# A nanobody against ribosomal protein uL5

The target is large ribosomal subunit protein uL5 from Aquifex aeolicus.

Target sequence: MSATETKYVPRLYKKYKEEVVPILQKKFNYKSPMQIPRLQKIVVNMGVGEAVQDIRQLERAVEDLRAITGQQPVITRARKSEAGFKLRKGMPIGCKVTLRKERMWDFLDKLISVALPRVKDFKGLSPRSFDGRGNYAFGIAEQIVFPEIDYDKVDRIRGMDIIINTTAETDEEAFWLLSLLGLPIRSM

Starting nanobody, numbered sequentially rather than by an antibody scheme: QLQLVESGGGLVQAGGSMRLSCAASRNLFANIAGWHRQAPGKQRELVAKIVNGVTDYADSVKGRFTISRDNTKNTVYLQMNSLKVEDTAVYYCAAFLTLPQKTYWGQGTQVTVSS

Every structure and binding outcome here comes from prediction, and none has been measured.

## The edges of the target's strands

Round 1 makes F29→Y + K102→R. Binder F29, in CDR1, rests against target A141, I157 and R158, while K102 in CDR3 has no lasting partner. Computed binding goes up, and this design becomes the incumbent, the basis for further changes. Y29 keeps those neighbors and adds target G159. R102 remains unengaged, so the tyrosine is the likelier contributor, though it is not tested alone.

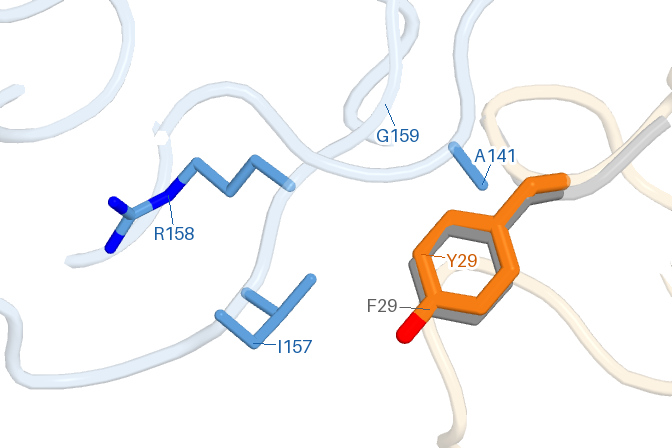
F29→Y beside target A141, I157, R158 and G159, with the old side chain gray, the new one orange and target residues blue. Dashes in these pictures mark polar contacts in a single prediction; a bond that most other predictions lack is treated as absent in the text.

Round 2 tries N31→H + T98→I. Binder N31 hydrogen-bonds to target D161, and T98 in CDR3 bonds to target N45 while touching G47 and I93. The pair underperforms in silico and is dropped. H31 still bonds to D161, but I98, though it reaches target T76, has no hydroxyl for N45. That lost bond is a plausible cause, as is the larger ring at 31.

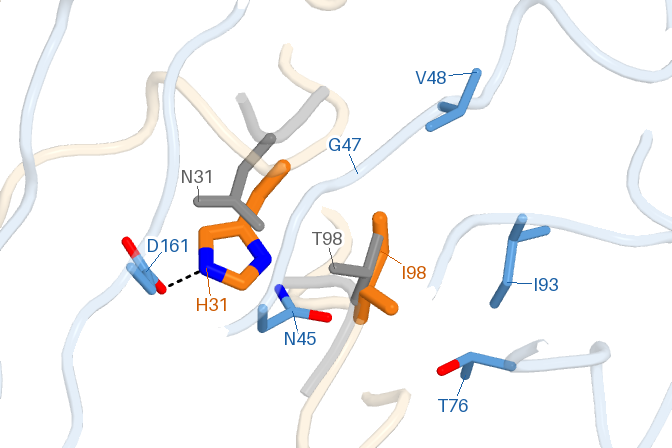
N31→H + T98→I with target N45, G47, T76, I93 and D161.

Round 3 brings V51→F + N52→S to CDR2. Binder V51 lies against target G49 and E50, and N52 bonds to E50 and the backbone of target G47 and G159. The result ranks higher and becomes the incumbent. F51 spreads along target G47, V48 and G49, S52 bonds to the backbone of G47 and G49, and binder A30 gains a backbone bond to G47. Glycines leave the main chain exposed, so a flat ring and a short hydroxyl side chain may together fit it more closely.

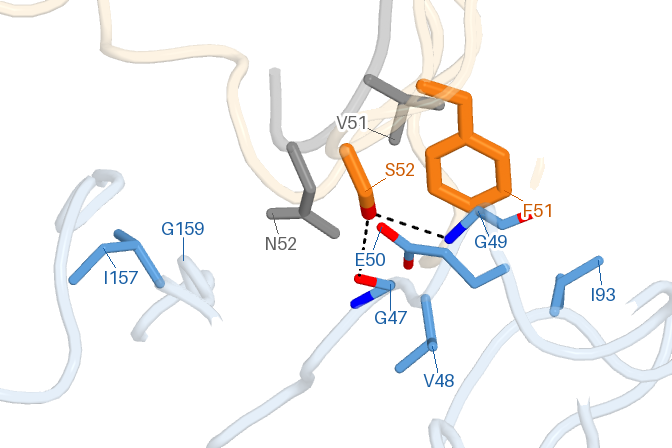
V51→F + N52→S along target G47, V48, G49 and E50.

## Around target R79 and F85

Round 4 tests T103→H in CDR3, where the threonine hydrogen-bonds to target E82. Computed binding holds level, and the incumbent stays. H103 preserves the bond and leans on target E82 and F85, added contact that brings no evident benefit.

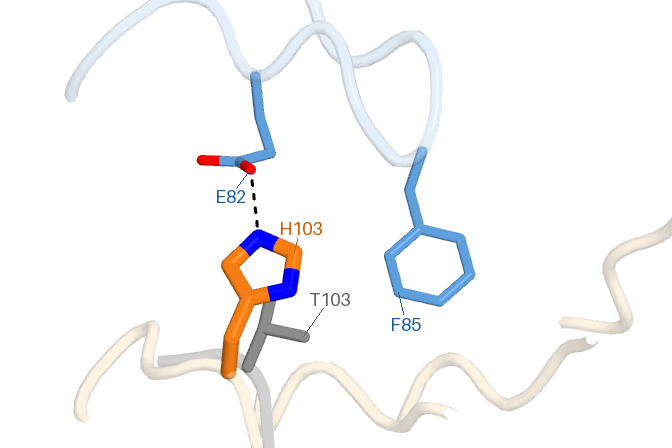
T103→H next to target E82 and F85.

Round 5 combines I32→L + K49→I. Binder I32 touches target F85 and L87, while K49 lies against F85 and bonds to its backbone. The design ranks about the same and is not kept. L32 has the same partners, and I49 trades the hydrogen bond for contact with target K86. Binder H36 and L46 slip off F85, so gains and losses may cancel.

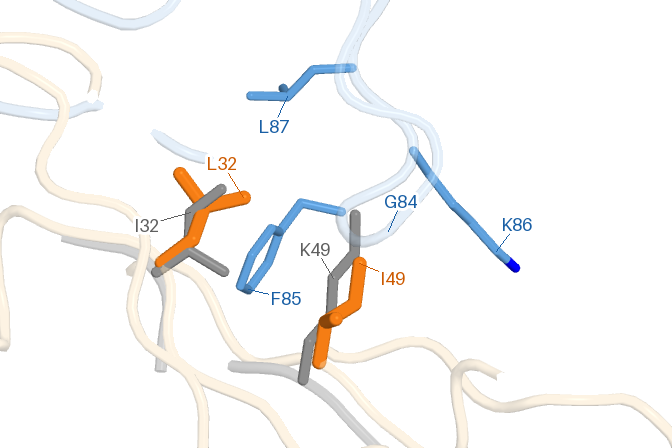
I32→L + K49→I around target G84, F85, K86 and L87.

Round 6 introduces P100→D in CDR3, where the proline's backbone bonds to target R79. The ranking is essentially unmoved, and proline remains. D100 makes the same bond, which suggests that this contact depends little on the side chain.

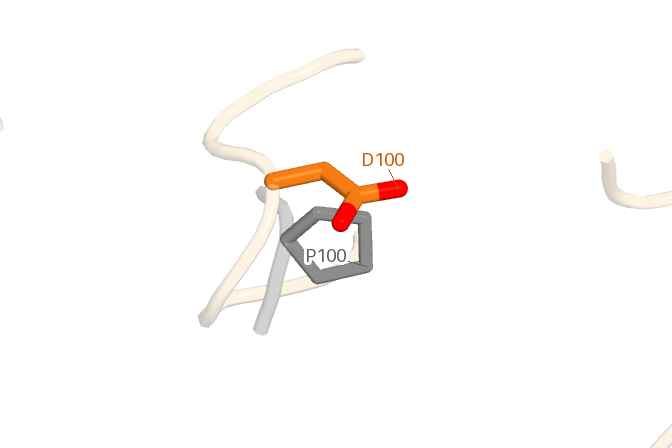
P100→D, with no target residue near enough to be drawn.

## Between target G47 and R158

Round 7 makes S52→Y, replacing the binder serine that bonds to the backbone of target G47 and G49. Computed binding goes down, so serine stays. Y52 bonds to the backbone of target G47 and G159 and rests on R158, while binder Y29 loses its bond to target I157 and its contact with R158 and G159. The larger residue seems to disturb its neighbor's fit.

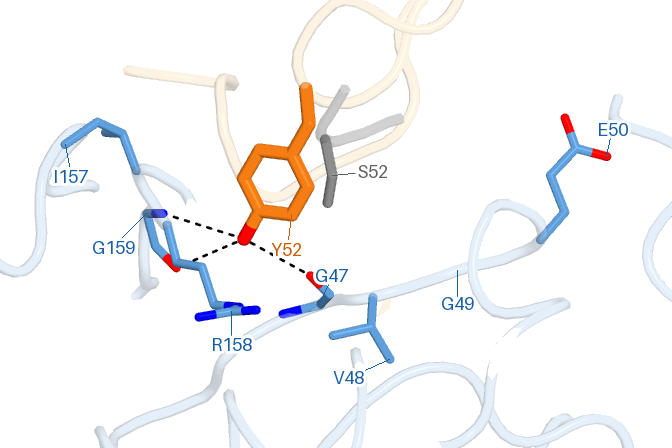
S52→Y among target G47, G49, I157, R158 and G159.

Round 8 puts S52→W at the same backbone-bonding position. This design ranks far lower than the incumbent. W52 touches target V48, V52, R156 and R158 but makes none of the serine's hydrogen bonds, and binder Y29 again loses its bond to target I157. The indole is probably too bulky to sit close to the main chain.

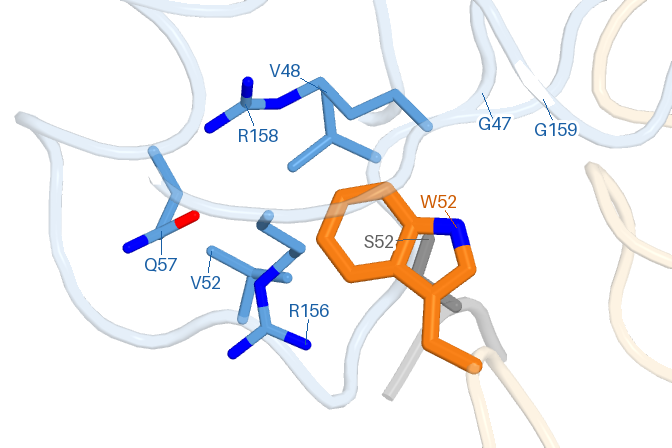
S52→W with target G47, V48, V52, R156 and R158.

## The CDR3 tip and the CDR1 ring

Round 9 tries Q101→W. Binder Q101 bonds to the backbone of target R77 and R79 and touches A78, R79 and I93. The variant roughly ties in silico and is set aside. W101 lies along target A78, R79 and K80, where its broad surface may make up for the missing hydrogen bonds.

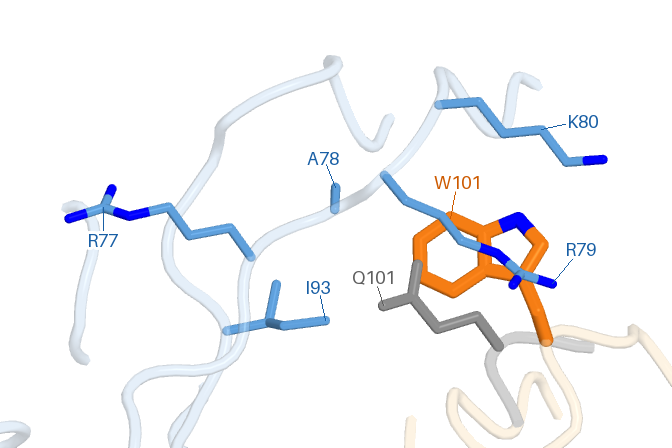
Q101→W beside target R77, A78, R79, K80 and I93.

Round 10 pairs Y29→F + L99→I. Binder Y29 bonds to the backbone of target I157 and touches R158 and G159, while L99 meets target N45 and I163. Computed binding is about unchanged, and the incumbent stands. F29 contacts the same loop without the bond, and I99 adds target K96. Either the tyrosine hydroxyl matters little here or the isoleucine offsets its loss.

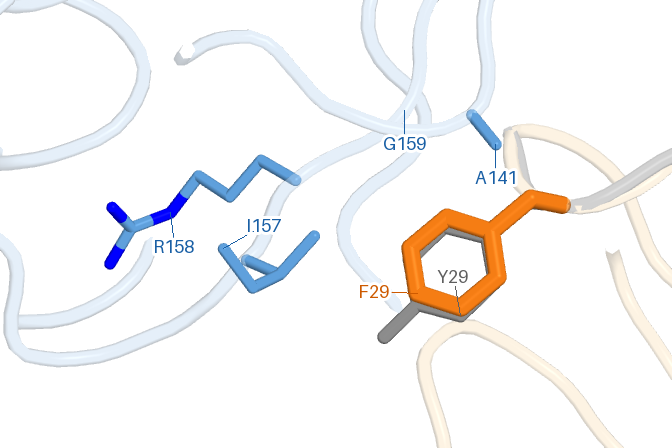
Y29→F against target A141, I157, R158 and G159.

## The G47–E50 segment and its neighbors

Round 11 makes F51→L + S52→N. Binder F51 covers target G47 through G49, and S52 bonds to that segment's backbone. The pair ranks lower and is discarded. L51 touches only target V48, while N52 recovers its original bonds to target G47, E50 and G159. Those bonds apparently cannot replace the fit of ring and serine, although the two changes cannot be weighed separately.

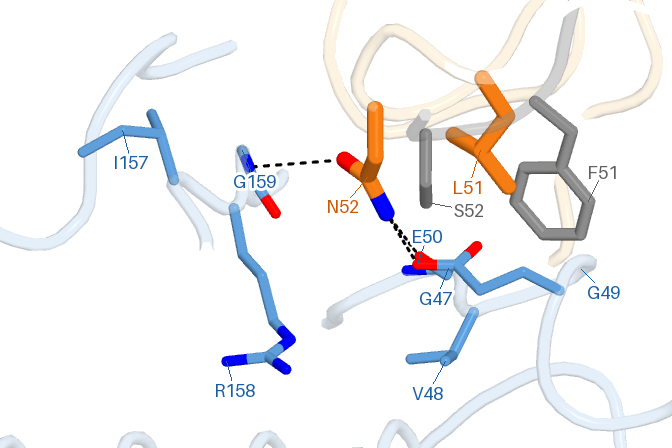
F51→L + S52→N near target G47, V48, G49, E50 and G159.

Round 12 tests S52→M, again removing the hydroxyl beside target G47 and G49. It underperforms the incumbent in silico. M52 reaches target R156 and R158 without hydrogen bonding, and binder A30 loses its backbone bond to G47. Since a flexible chain falls short along with the aromatic ones, the site appears to favor a small polar residue.

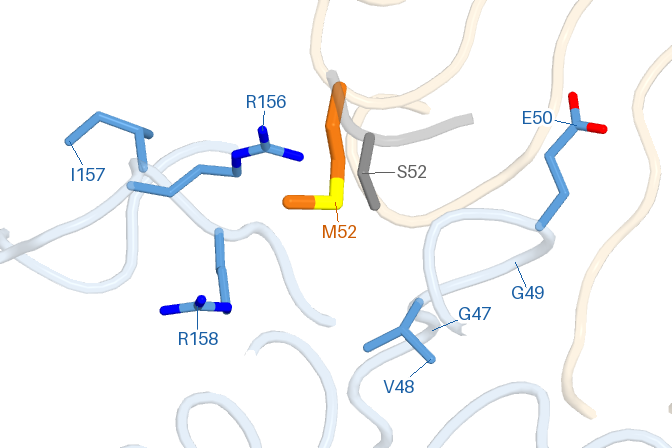
S52→M with target G47, G49, R156 and R158.

Round 13 combines N27→R + F51→W. Binder N27 in CDR1 touches target G139 and A141, and F51 lies along target G47 through G49. Computed binding goes down sharply, and neither change is kept. R27 retains only G139. W51 leaves G47 and extends to target L87 and I93, while binder Y29 and A30 lose their bonds to the target backbone. An oversized ring may unseat CDR1, but the arginine could also be responsible.

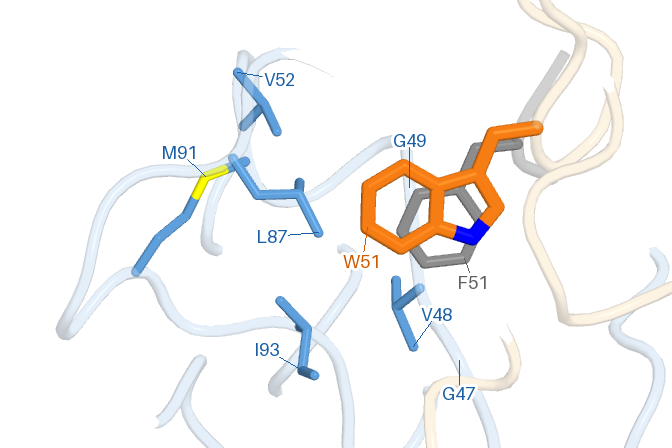
F51→W among target G47, V48, G49, L87 and I93.

Round 14 introduces A30→N + T103→I. Binder A30 shares a backbone bond with target G47 and sits against G159 and M160, while T103 bonds to target E82. The design ranks lower, leaving the incumbent in place. N30 bonds to target D161 and the backbone of N45 and G47, whereas I103 touches target E82 and F85 without a hydrogen bond. Burying an amide may cost more than its bonds return, or E82 may miss its polar partner.

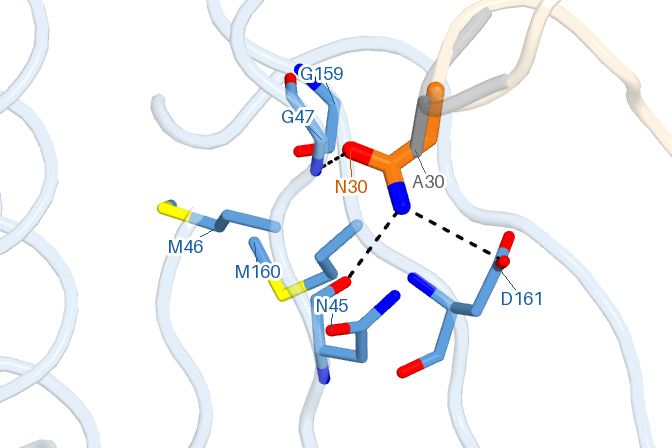
A30→N beside target N45, M46, G47, G159, M160 and D161.

Round 15 makes G53→S in CDR2, where the glycine's backbone bonds to target E50. It slightly outperforms the incumbent in silico and replaces it. S53 keeps that bond and adds side-chain bonds to target E50 and R156. The small gain probably comes from reaching these charged neighbors without disturbing other contacts.

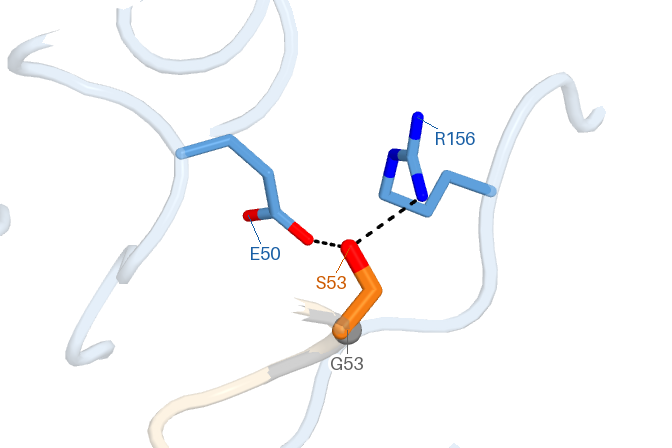
G53→S with target E50 and R156.

Round 16 tries Y29→F + F51→L. Binder Y29 bonds to the backbone of target I157 and touches R158 and G159, while F51 covers target G47 through G49. The pair ranks far lower and is dropped. F29 rests on target A141, I157 and R158, L51 shifts from target G47 toward E50, and binder S52 loses its bonds to G47 and G49. Because Y29→F was tolerated in round 10 and leucine also accompanied the decline in round 11, suspicion falls on L51, though the changes may act together.

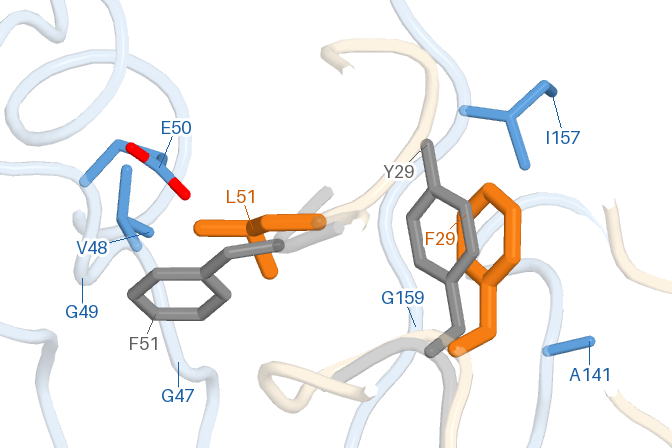
Y29→F + F51→L with target G47 through E50, A141, I157 and G159.

## The interface as a whole

The best design is the one from round 15, carrying F29→Y + V51→F + N52→S + G53→S + K102→R. It ranks far higher than the starting nanobody, and its interface is predicted with confidence.

Final sequence: QLQLVESGGGLVQAGGSMRLSCAASRNLYANIAGWHRQAPGKQRELVAKIFSSVTDYADSVKGRFTISRDNTKNTVYLQMNSLKVEDTAVYYCAAFLTLPQRTYWGQGTQVTVSS

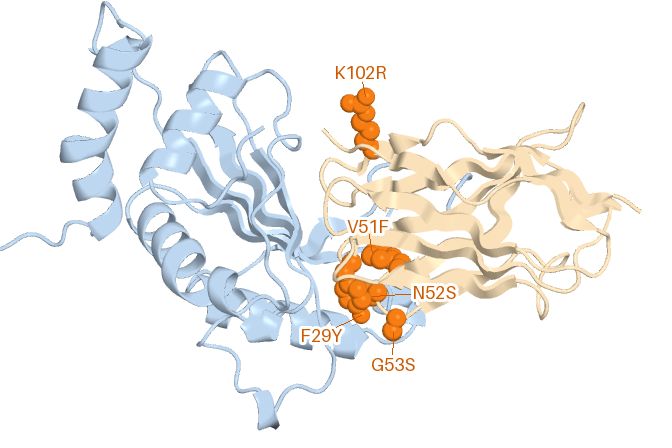
The final complex, with the target pale blue, the binder pale orange and side chains that differ from the start as orange spheres.

The predictions favor a close fit to the exposed backbone of target G47 through G49: phenylalanine at binder position 51 and serine at 52, with a slight benefit from serine at 53 reaching target E50 and R156. Alongside, they favor retaining a small residue at binder position 30 and an aromatic ring at 29 against target I157 through G159.

The modelled interface also rests on binder I32, L46, A94 and F96 around target F85, and on polar pairings of binder R26 and N31 with target D161, binder T98 with target N45, and binder T103 with target E82. Most of these were never tested alone. The changes tried at binder positions 32, 49, 99, 100 and 101, like histidine at 103, are tolerated without predicted gain.

The clearest thing to avoid is bulk at binder position 52. Paired changes also argue, less directly, against aliphatic residues or tryptophan at 51 and against isoleucine at 98 or 103. On this target, the predictions reward preserving the fit to the main chain more than adding side-chain surface.